# Side-chain requirements of a minibinder against ferrous iron transport protein A

A cysteine in a β-strand of the target, ferrous iron transport protein A from Clostridiaceae, marks the site where a 78-residue minibinder docks, offering both its backbone and its side chain to the binder's first strand. All structures and outcomes here are computed predictions, plausible but untested by experiment.

Target sequence: MKNPVLTLDKVPVDNIAKVIKIYSNNLSKQRLLDLGLVEGTLIKVLRKSAWGDPTAYIIRDTCIALRCEEAQNIEVILWD

Starting binder sequence: HPRYFRIAFLDNPLDDDAIDFFMDFFDDLGAEEATVTVKVGDDEKEKKLNKEEFREYLEELKEEEFDILIINFPIPPQ

In silico complex, binder last:
């Protein structure tokens, strides 16, 4: 294991992470799946708000804004 | 052809921090309008709003529950 596992909320801006596991509740998980966020998905952190929440993430050609409480349910590794 | 920057927001309630976050995108993209889609269950409502209408609509949404909020900002062609 080259990179540690961390939660998505801890990935710095401009970094890319790969989704390992999604612990979100069933409803939230279904919404994320509908937007294309699944295990193995690459996510780029686009920008954080001045207040720290929400954060904008890029998945393919779609931006998803997530609050920290939702992002912390998504396990990732930093992607080279 | 026109390009769009699309943002999906999954959680309610919408609060002032989230609204300010979306207003920053409106300003940064130089947009004159945005299309807002609100999904609740199988229902979907779409509005095309200028900047002032956009903020007012998001303020109204603070009192509402939604499953998905989608905002499309047009990006002028190069």
């Amino acid at each position: 294991m080259k990179n540690p596992v961390l939660t998505l909320d801890k990935v710095p801006v401009d970094n890319i992470a790969k989704v390992i596991k999604i612990y979100s509740n069933n409803l939230s998980k279904q919404r994320l799946l509908d937007l294309g966020l699944v295990e193995g998905t690459l996510i780029k952190v686009l920008r954080k708000s001045a207040w720290g929440d929400p954060t904008a993430y890029i998945i393919r050609d779609t931006c998803i804004a997530l609050r920290c409480e939702e992002a912390q349910n998504i396990e990732v590794i930093l992607w080279d | 052809h026109p390009r769009y920057f699309r943002i999906a927001f999954l959680d309610n309630p919408l609060d002032d921090d989230a609204i300010d976050f979306f207003m920053d995108f409106f300003d940064d993209l130089g947009a004159e309008e945005a299309t807002v889609t609100v999904k609740v269950g199988d229902d979907e409502k779409e509005k095309k709003l200028n900047k002032e209408e956009f903020r007012e609509y998001l303020e109204e949404l603070k009192e509402e529950e939604f499953d998905i909020l989608i905002i499309n900002f047009p990006i002028p062609p190069q």

In the starting design, binder strand 1 pairs with the backbone of target C63 and A65. The following loop reaches target R31, L32, L35 and R67, while binder helix 1 covers a surface that includes target L46, R47, W51, P54 and A56. Each variant applies one or more swaps to the running best, initially this design, and every swap refers to a binder residue.

## Helix 1 and the binder's sheet

D17V/F22W/D67S, compared with the running best, is predicted to reduce affinity for the target greatly. Beforehand, binder D17 and F22 in helix 1 rest against target W51 and A65, respectively, and binder D67 in strand 4 forms a salt bridge with target R31. The variant cannot be placed reliably on the target. Crowding by tryptophan or loss of the charge pair could contribute, but the swaps are not separated.

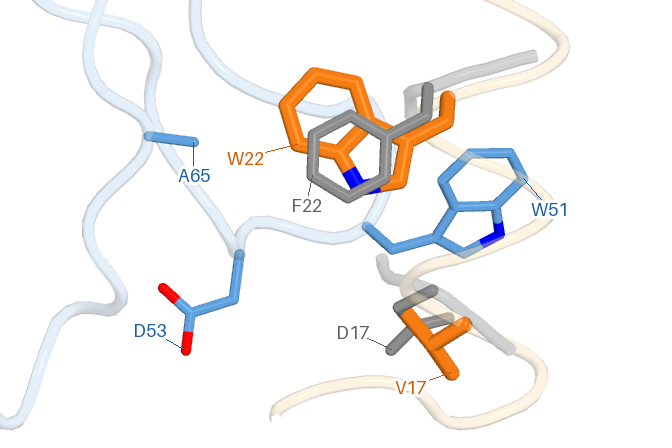
D17V/F22W near target W51, D53 and A65, with old side chains in gray, new ones in orange and target residues in blue. The close-ups each come from a single predicted structure, whose polar contacts are dashed; a bond that most other predictions lack is treated as absent in the text.

On this prediction, L14K/F22V would make binding weaker. Loop position 14 only grazes target R67 as either residue. Valine at helix position 22 loses the contact with target A65, while binder F9 and F25 lose target P54 and A56, respectively. The smaller side chain may leave the hydrophobic patch underfilled, although L14K could share the cost.

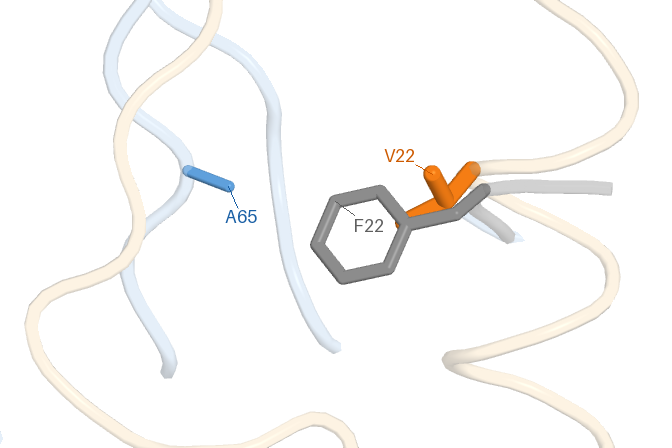
F22V beside target A65.

A8I/P13K binding outlook: likely neutral. Isoleucine in strand 1 keeps the backbone pairing and the contact with target L35, and also reaches T62. Lysine in the loop retains proline's backbone hydrogen bond to target R67. Binder L10 gains contacts with target I64 and A65, but binder R6 loses its hydrogen bond to T62, so gains and losses may cancel. The starting design is retained.

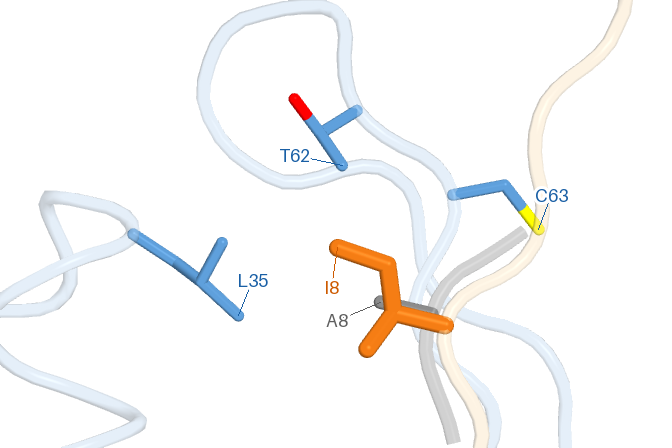
A8I with target L35, T62 and C63.

D43K, compared with the running best, is predicted to preserve affinity for the target. Neither aspartate nor lysine at this strand 3 position makes a persistent target contact, which probably explains why the charge reversal is tolerated. The swap is not kept.

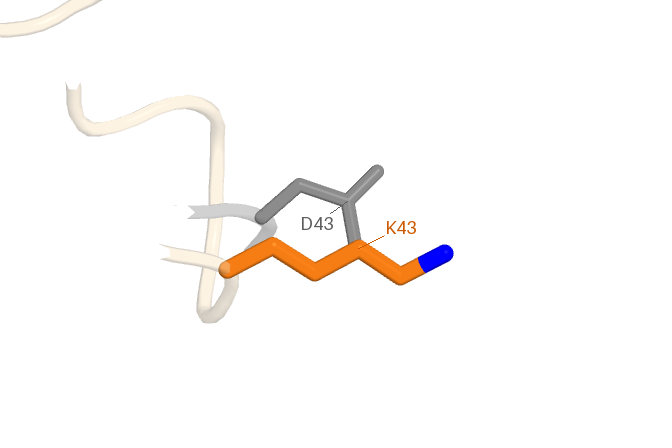
D43K, with no target residue close enough to be drawn.

On this prediction, A8I/P13K/F21L would make binding stronger. In helix 1, phenylalanine spans target R47, S49, P54, T55 and A56, whereas leucine touches R47 and S49, and nearby binder A18 now settles against target P54. Because A8I/P13K alone is neutral, the gain points to F21L, at least in this background. A smaller hydrophobic side chain may let the helix seat better. All three swaps are carried forward.

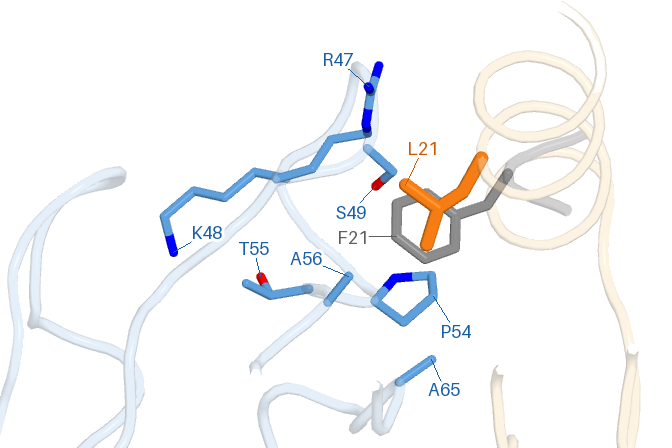
F21L among target residues including R47, S49, P54, T55 and A56.

A18M binding outlook: likely strongly negative. The alanine methyl group lies against target P54, and with methionine no dependable bound arrangement emerges. This isolated swap suggests that helix 1 approaches the target too closely here to accommodate a long side chain.

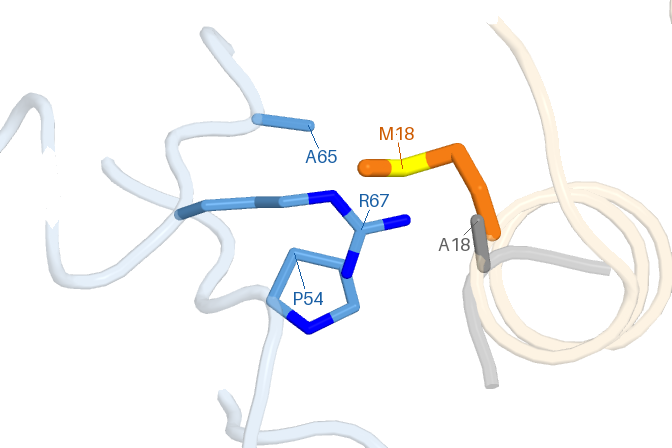
A18M with target P54, A65 and R67.

## The loop after strand 1 and its helical neighbors

L10R/L21R, compared with the running best, is predicted to reduce affinity for the target sharply. Binder L10 in the loop sits among target R31, L35, I64 and L66, and binder L21 lies against target R47 and S49. The variant has no well-defined docking position. Each swap puts a positive charge beside a target arginine in place of hydrophobic packing, so either could be responsible.

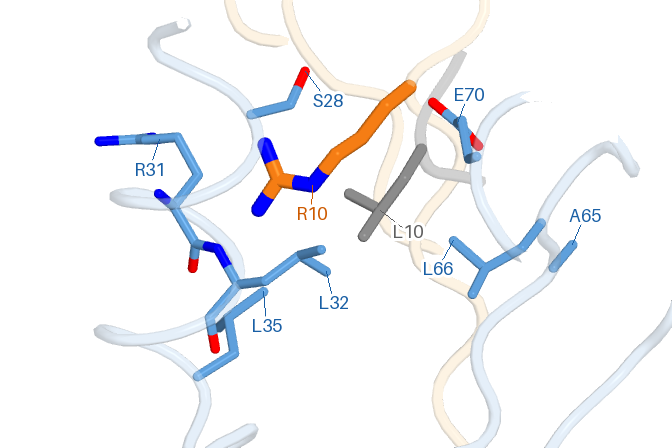
L10R among target residues including R31, L32, L35 and L66.

On this prediction, L10F/N12I/A18L would make binding weaker. Phenylalanine keeps target R31 and L35 but loses I64, L66 and the backbone bond to A65. Isoleucine gives loop position 12 new contacts with target P54 and R67, while position 18 loses P54. The binder shifts, and its I8 no longer pairs with target A65. Added bulk may displace the strand, though no single swap can be blamed.

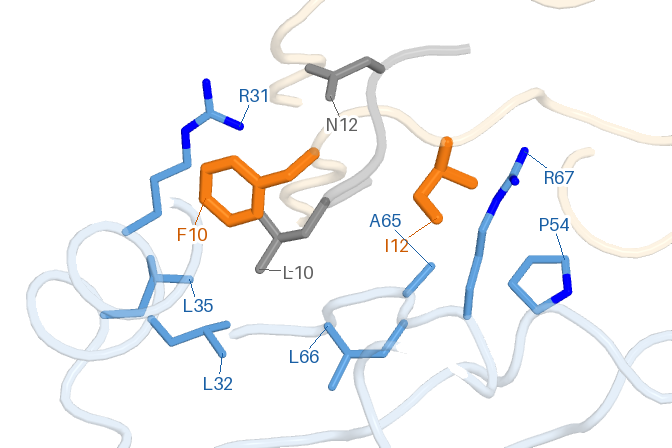
L10F/N12I with target residues including R31, L35, P54, L66 and R67.

D11S/D17N binding outlook: likely positive. Loop residue D11 gives up a salt bridge with target R67, and helix residue D17 gives up its hydrogen bond and packing with target W51. Both replacements make only glancing contact, so the contacts do not explain the gain. Removing negative charge near target D53, E69 and E70 may relieve repulsion. Both swaps enter the running best.

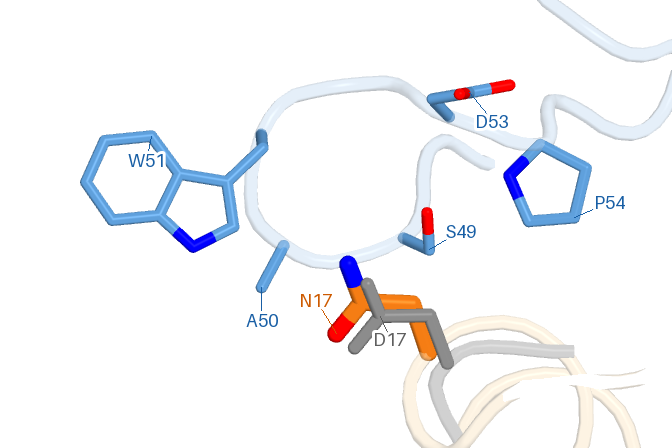
D17N beside target S49, A50, W51, D53 and P54.

## Strand 1 and the helix face over target R47

F5I/F9Y, compared with the running best, is predicted to reduce affinity for the target greatly. In strand 1, position 5 loses its contact with target C63. Tyrosine at position 9 keeps target P54 and hydrogen bonds to R67, but no longer covers A65, and binder K13 loses its backbone bond to R67. The new polar contact apparently cannot offset these losses, although this variant does not separate the swaps.

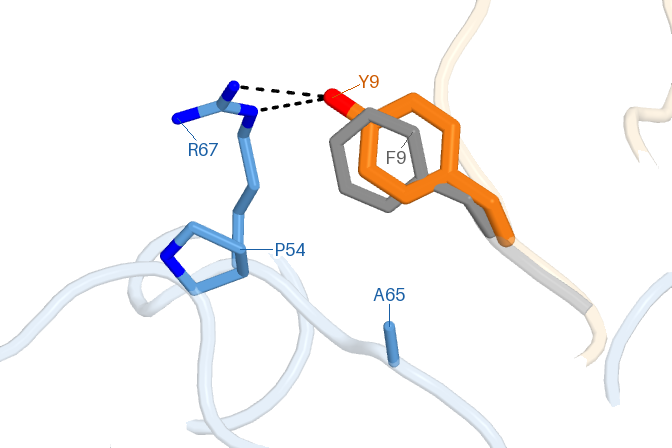
F9Y with target P54, A65 and R67.

On this prediction, D28S/E65T would make binding stronger. Serine in helix 1 replaces a salt bridge to target R47 with a hydrogen bond, while loop position 65 has no lasting target contact before or after. Binder S11 gains a hydrogen bond to target R67, and binder D24 a backbone hydrogen bond to target R47. A better polar fit around these arginines is plausible, but the credit belongs to the pair, and both swaps are kept.

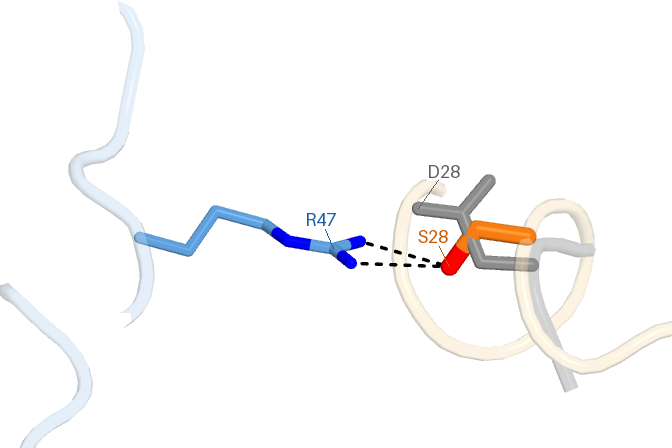
D28S beside target R47.

F5I binding outlook: likely strongly negative. Position 5 again loses target C63, this time with no accompanying swap. The shorter, branched isoleucine seems unable to reach the surface that the aromatic ring covers. F5I could therefore account for the earlier F5I/F9Y result, which leaves the effect of tyrosine unresolved.

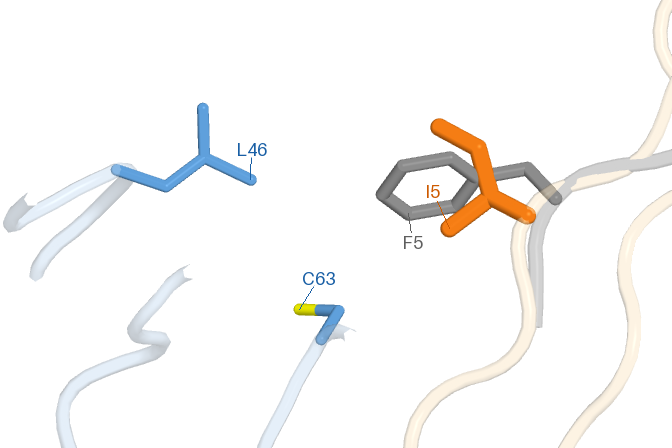
F5I with target L46 and C63.

L21N/F25Q, compared with the running best, is predicted to reduce affinity for the target severely. Binder L21 contacts target R47, S49 and P54, and F25, one helical turn along, contacts target L46, R47 and A56. With amides at both positions, no credible complex forms. The likely cause is loss of the nonpolar helix face, since amides are costly to bury without hydrogen-bond partners.

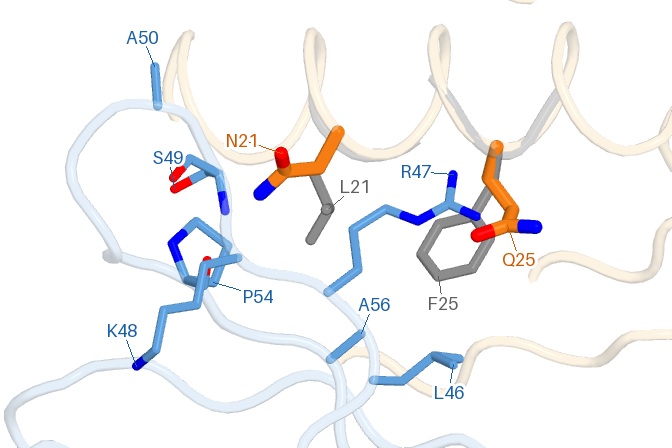
L21N/F25Q laid onto the earlier design's pose, near target L46, R47, S49, P54 and A56.

On this prediction, I8M/D24S would make binding essentially no different. Methionine in strand 1 touches target L35 instead of T62 and preserves the backbone bonds to C63 and A65. Serine in helix 1 trades packing and a salt bridge with target R47 for a side-chain hydrogen bond, keeping the backbone bond. Both positions appear to allow some substitution while their backbone contacts persist. Neither swap is adopted.

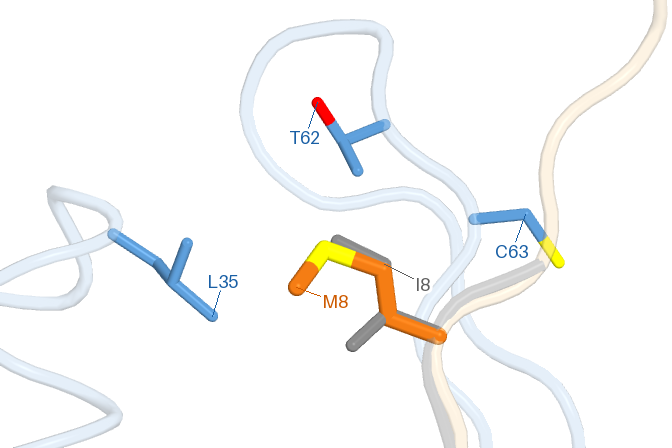
I8M with target L35, T62 and C63.

L21W binding outlook: likely strongly negative. Tryptophan keeps target S49 and P54 and adds T55, A56 and A65, but it leaves R47, to which binder D24 also loses its backbone bond. Together with the preference for leucine over phenylalanine, this suggests that large rings disturb the seating of helix 1. Touching more of the target need not mean fitting it better.

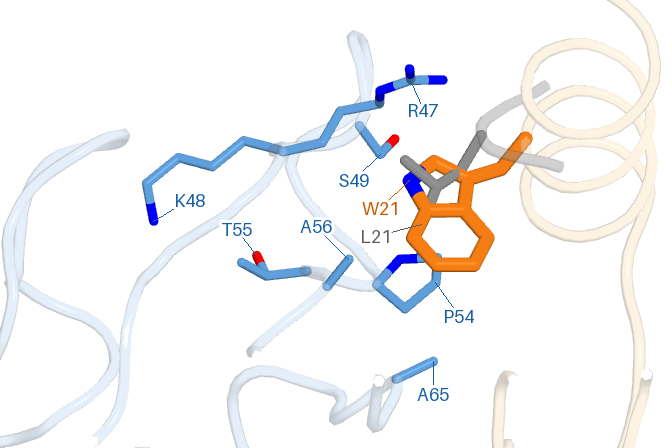
L21W among target residues including R47, S49, P54, T55, A56 and A65.

## The loop beside target R67 and the binder's strands

L14F, compared with the running best, is predicted to reduce affinity for the target. Both side chains merely brush target R67, so direct contacts explain little. Binder S11 loses its hydrogen bond to that arginine, and binder D24 its backbone bond to target R47. The loop swap may act indirectly, disturbing polar contacts that new packing elsewhere does not replace.

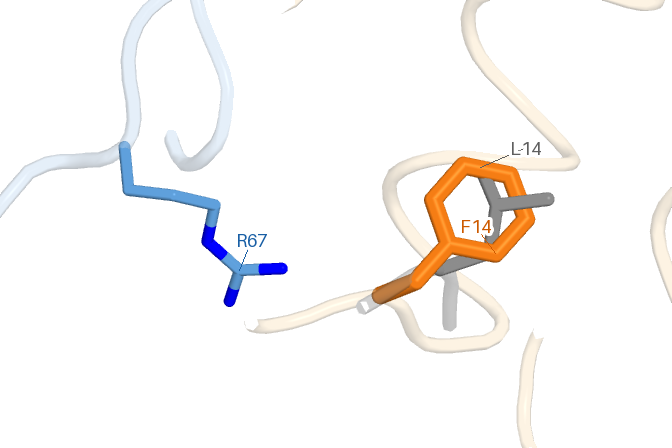
L14F beside target R67.

On this prediction, F9M/L10H/D15Y would make binding much weaker. Methionine in strand 1 loses target P54 and A65, making a backbone hydrogen bond to R31 instead. In the loop, histidine hydrogen bonds to target S28 but leaves L35 and I64, and tyrosine replaces the salt bridge to target R67 with packing against it and P54. Binder S11 and K13 also lose their bonds to R67. Both hydrophobic and polar anchoring seem to suffer, with each swap's share unknown.

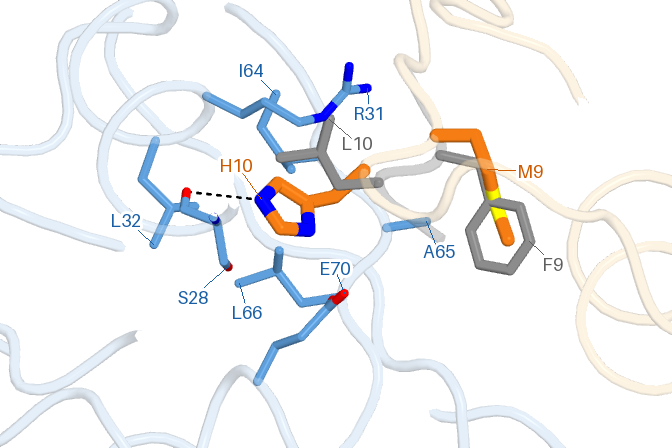
F9M/L10H with target residues including S28, R31, I64, A65 and L66.

P74I binding outlook: likely positive. Position 74 lies in strand 4 and has no stable contact with the target as either residue, so the contacts offer no explanation. Isoleucine suits a β-strand and restores the backbone NH that proline lacks, which may steady the binder's own sheet. The swap is kept.

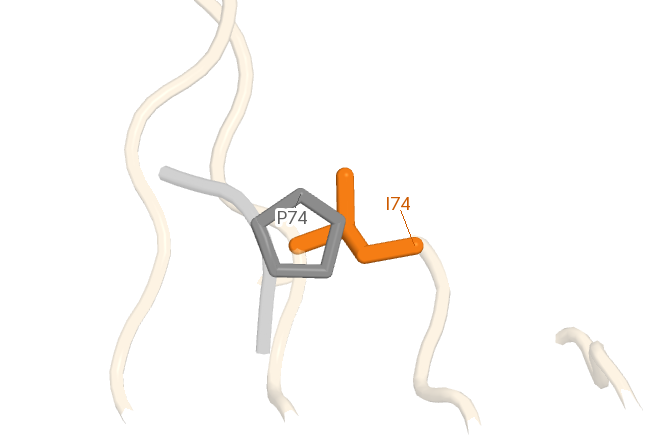
P74I, with no target residue near enough to be drawn.

## The whole interface

The overall best design carries A8I/D11S/P13K/D17N/F21L/D28S/E65T/P74I. It is predicted to bind far better than the starting design, and its interface is modelled with confidence.

Final binder sequence: HPRYFRIIFLSNKLDDNAIDLFMDFFDSLGAEEATVTVKVGDDEKEKKLNKEEFREYLEELKEETFDILIINFIIPPQ

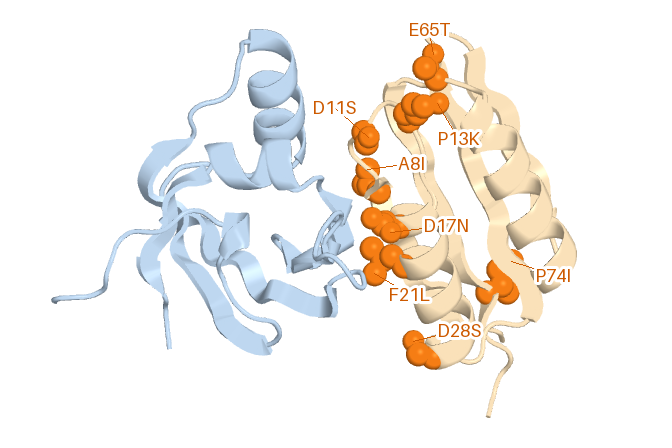
The whole final complex, with the target in pale blue, the binder in pale orange and side chains that differ from the start as orange spheres.

The predictions favor a binder that pairs its backbone with target C63 and A65 through positions 8 and 10, and surrounds that pairing with closely fitted hydrophobic side chains. Phenylalanine at binder position 5, over target C63, has direct support, whereas position 8 appears to accept alanine, isoleucine or methionine. Combined swaps suggest keeping binder F9 against target P54 and A65, and binder L10 among target L35, I64 and L66.

On helix 1, the favored pattern is a small alanine at position 18 and a medium-sized leucine at 21, with less direct support for phenylalanines at 22 and 25. Polar groups suit the flanking arginines: binder S11, D15 and the backbone of K13 meet target R67, while binder D24 and S28 meet target R47. Not every possible salt bridge is needed, and neutral polar residues at binder positions 11, 17 and 28 all belong to improved variants. Away from the interface, isoleucine is favored over proline at position 74.

The predictions argue against shortening F5 to isoleucine, enlarging A18, or placing a large ring at position 14 or 21. They also disfavor designs that put charged or polar side chains at the hydrophobic positions 10, 21 and 25, even where a new hydrogen bond forms.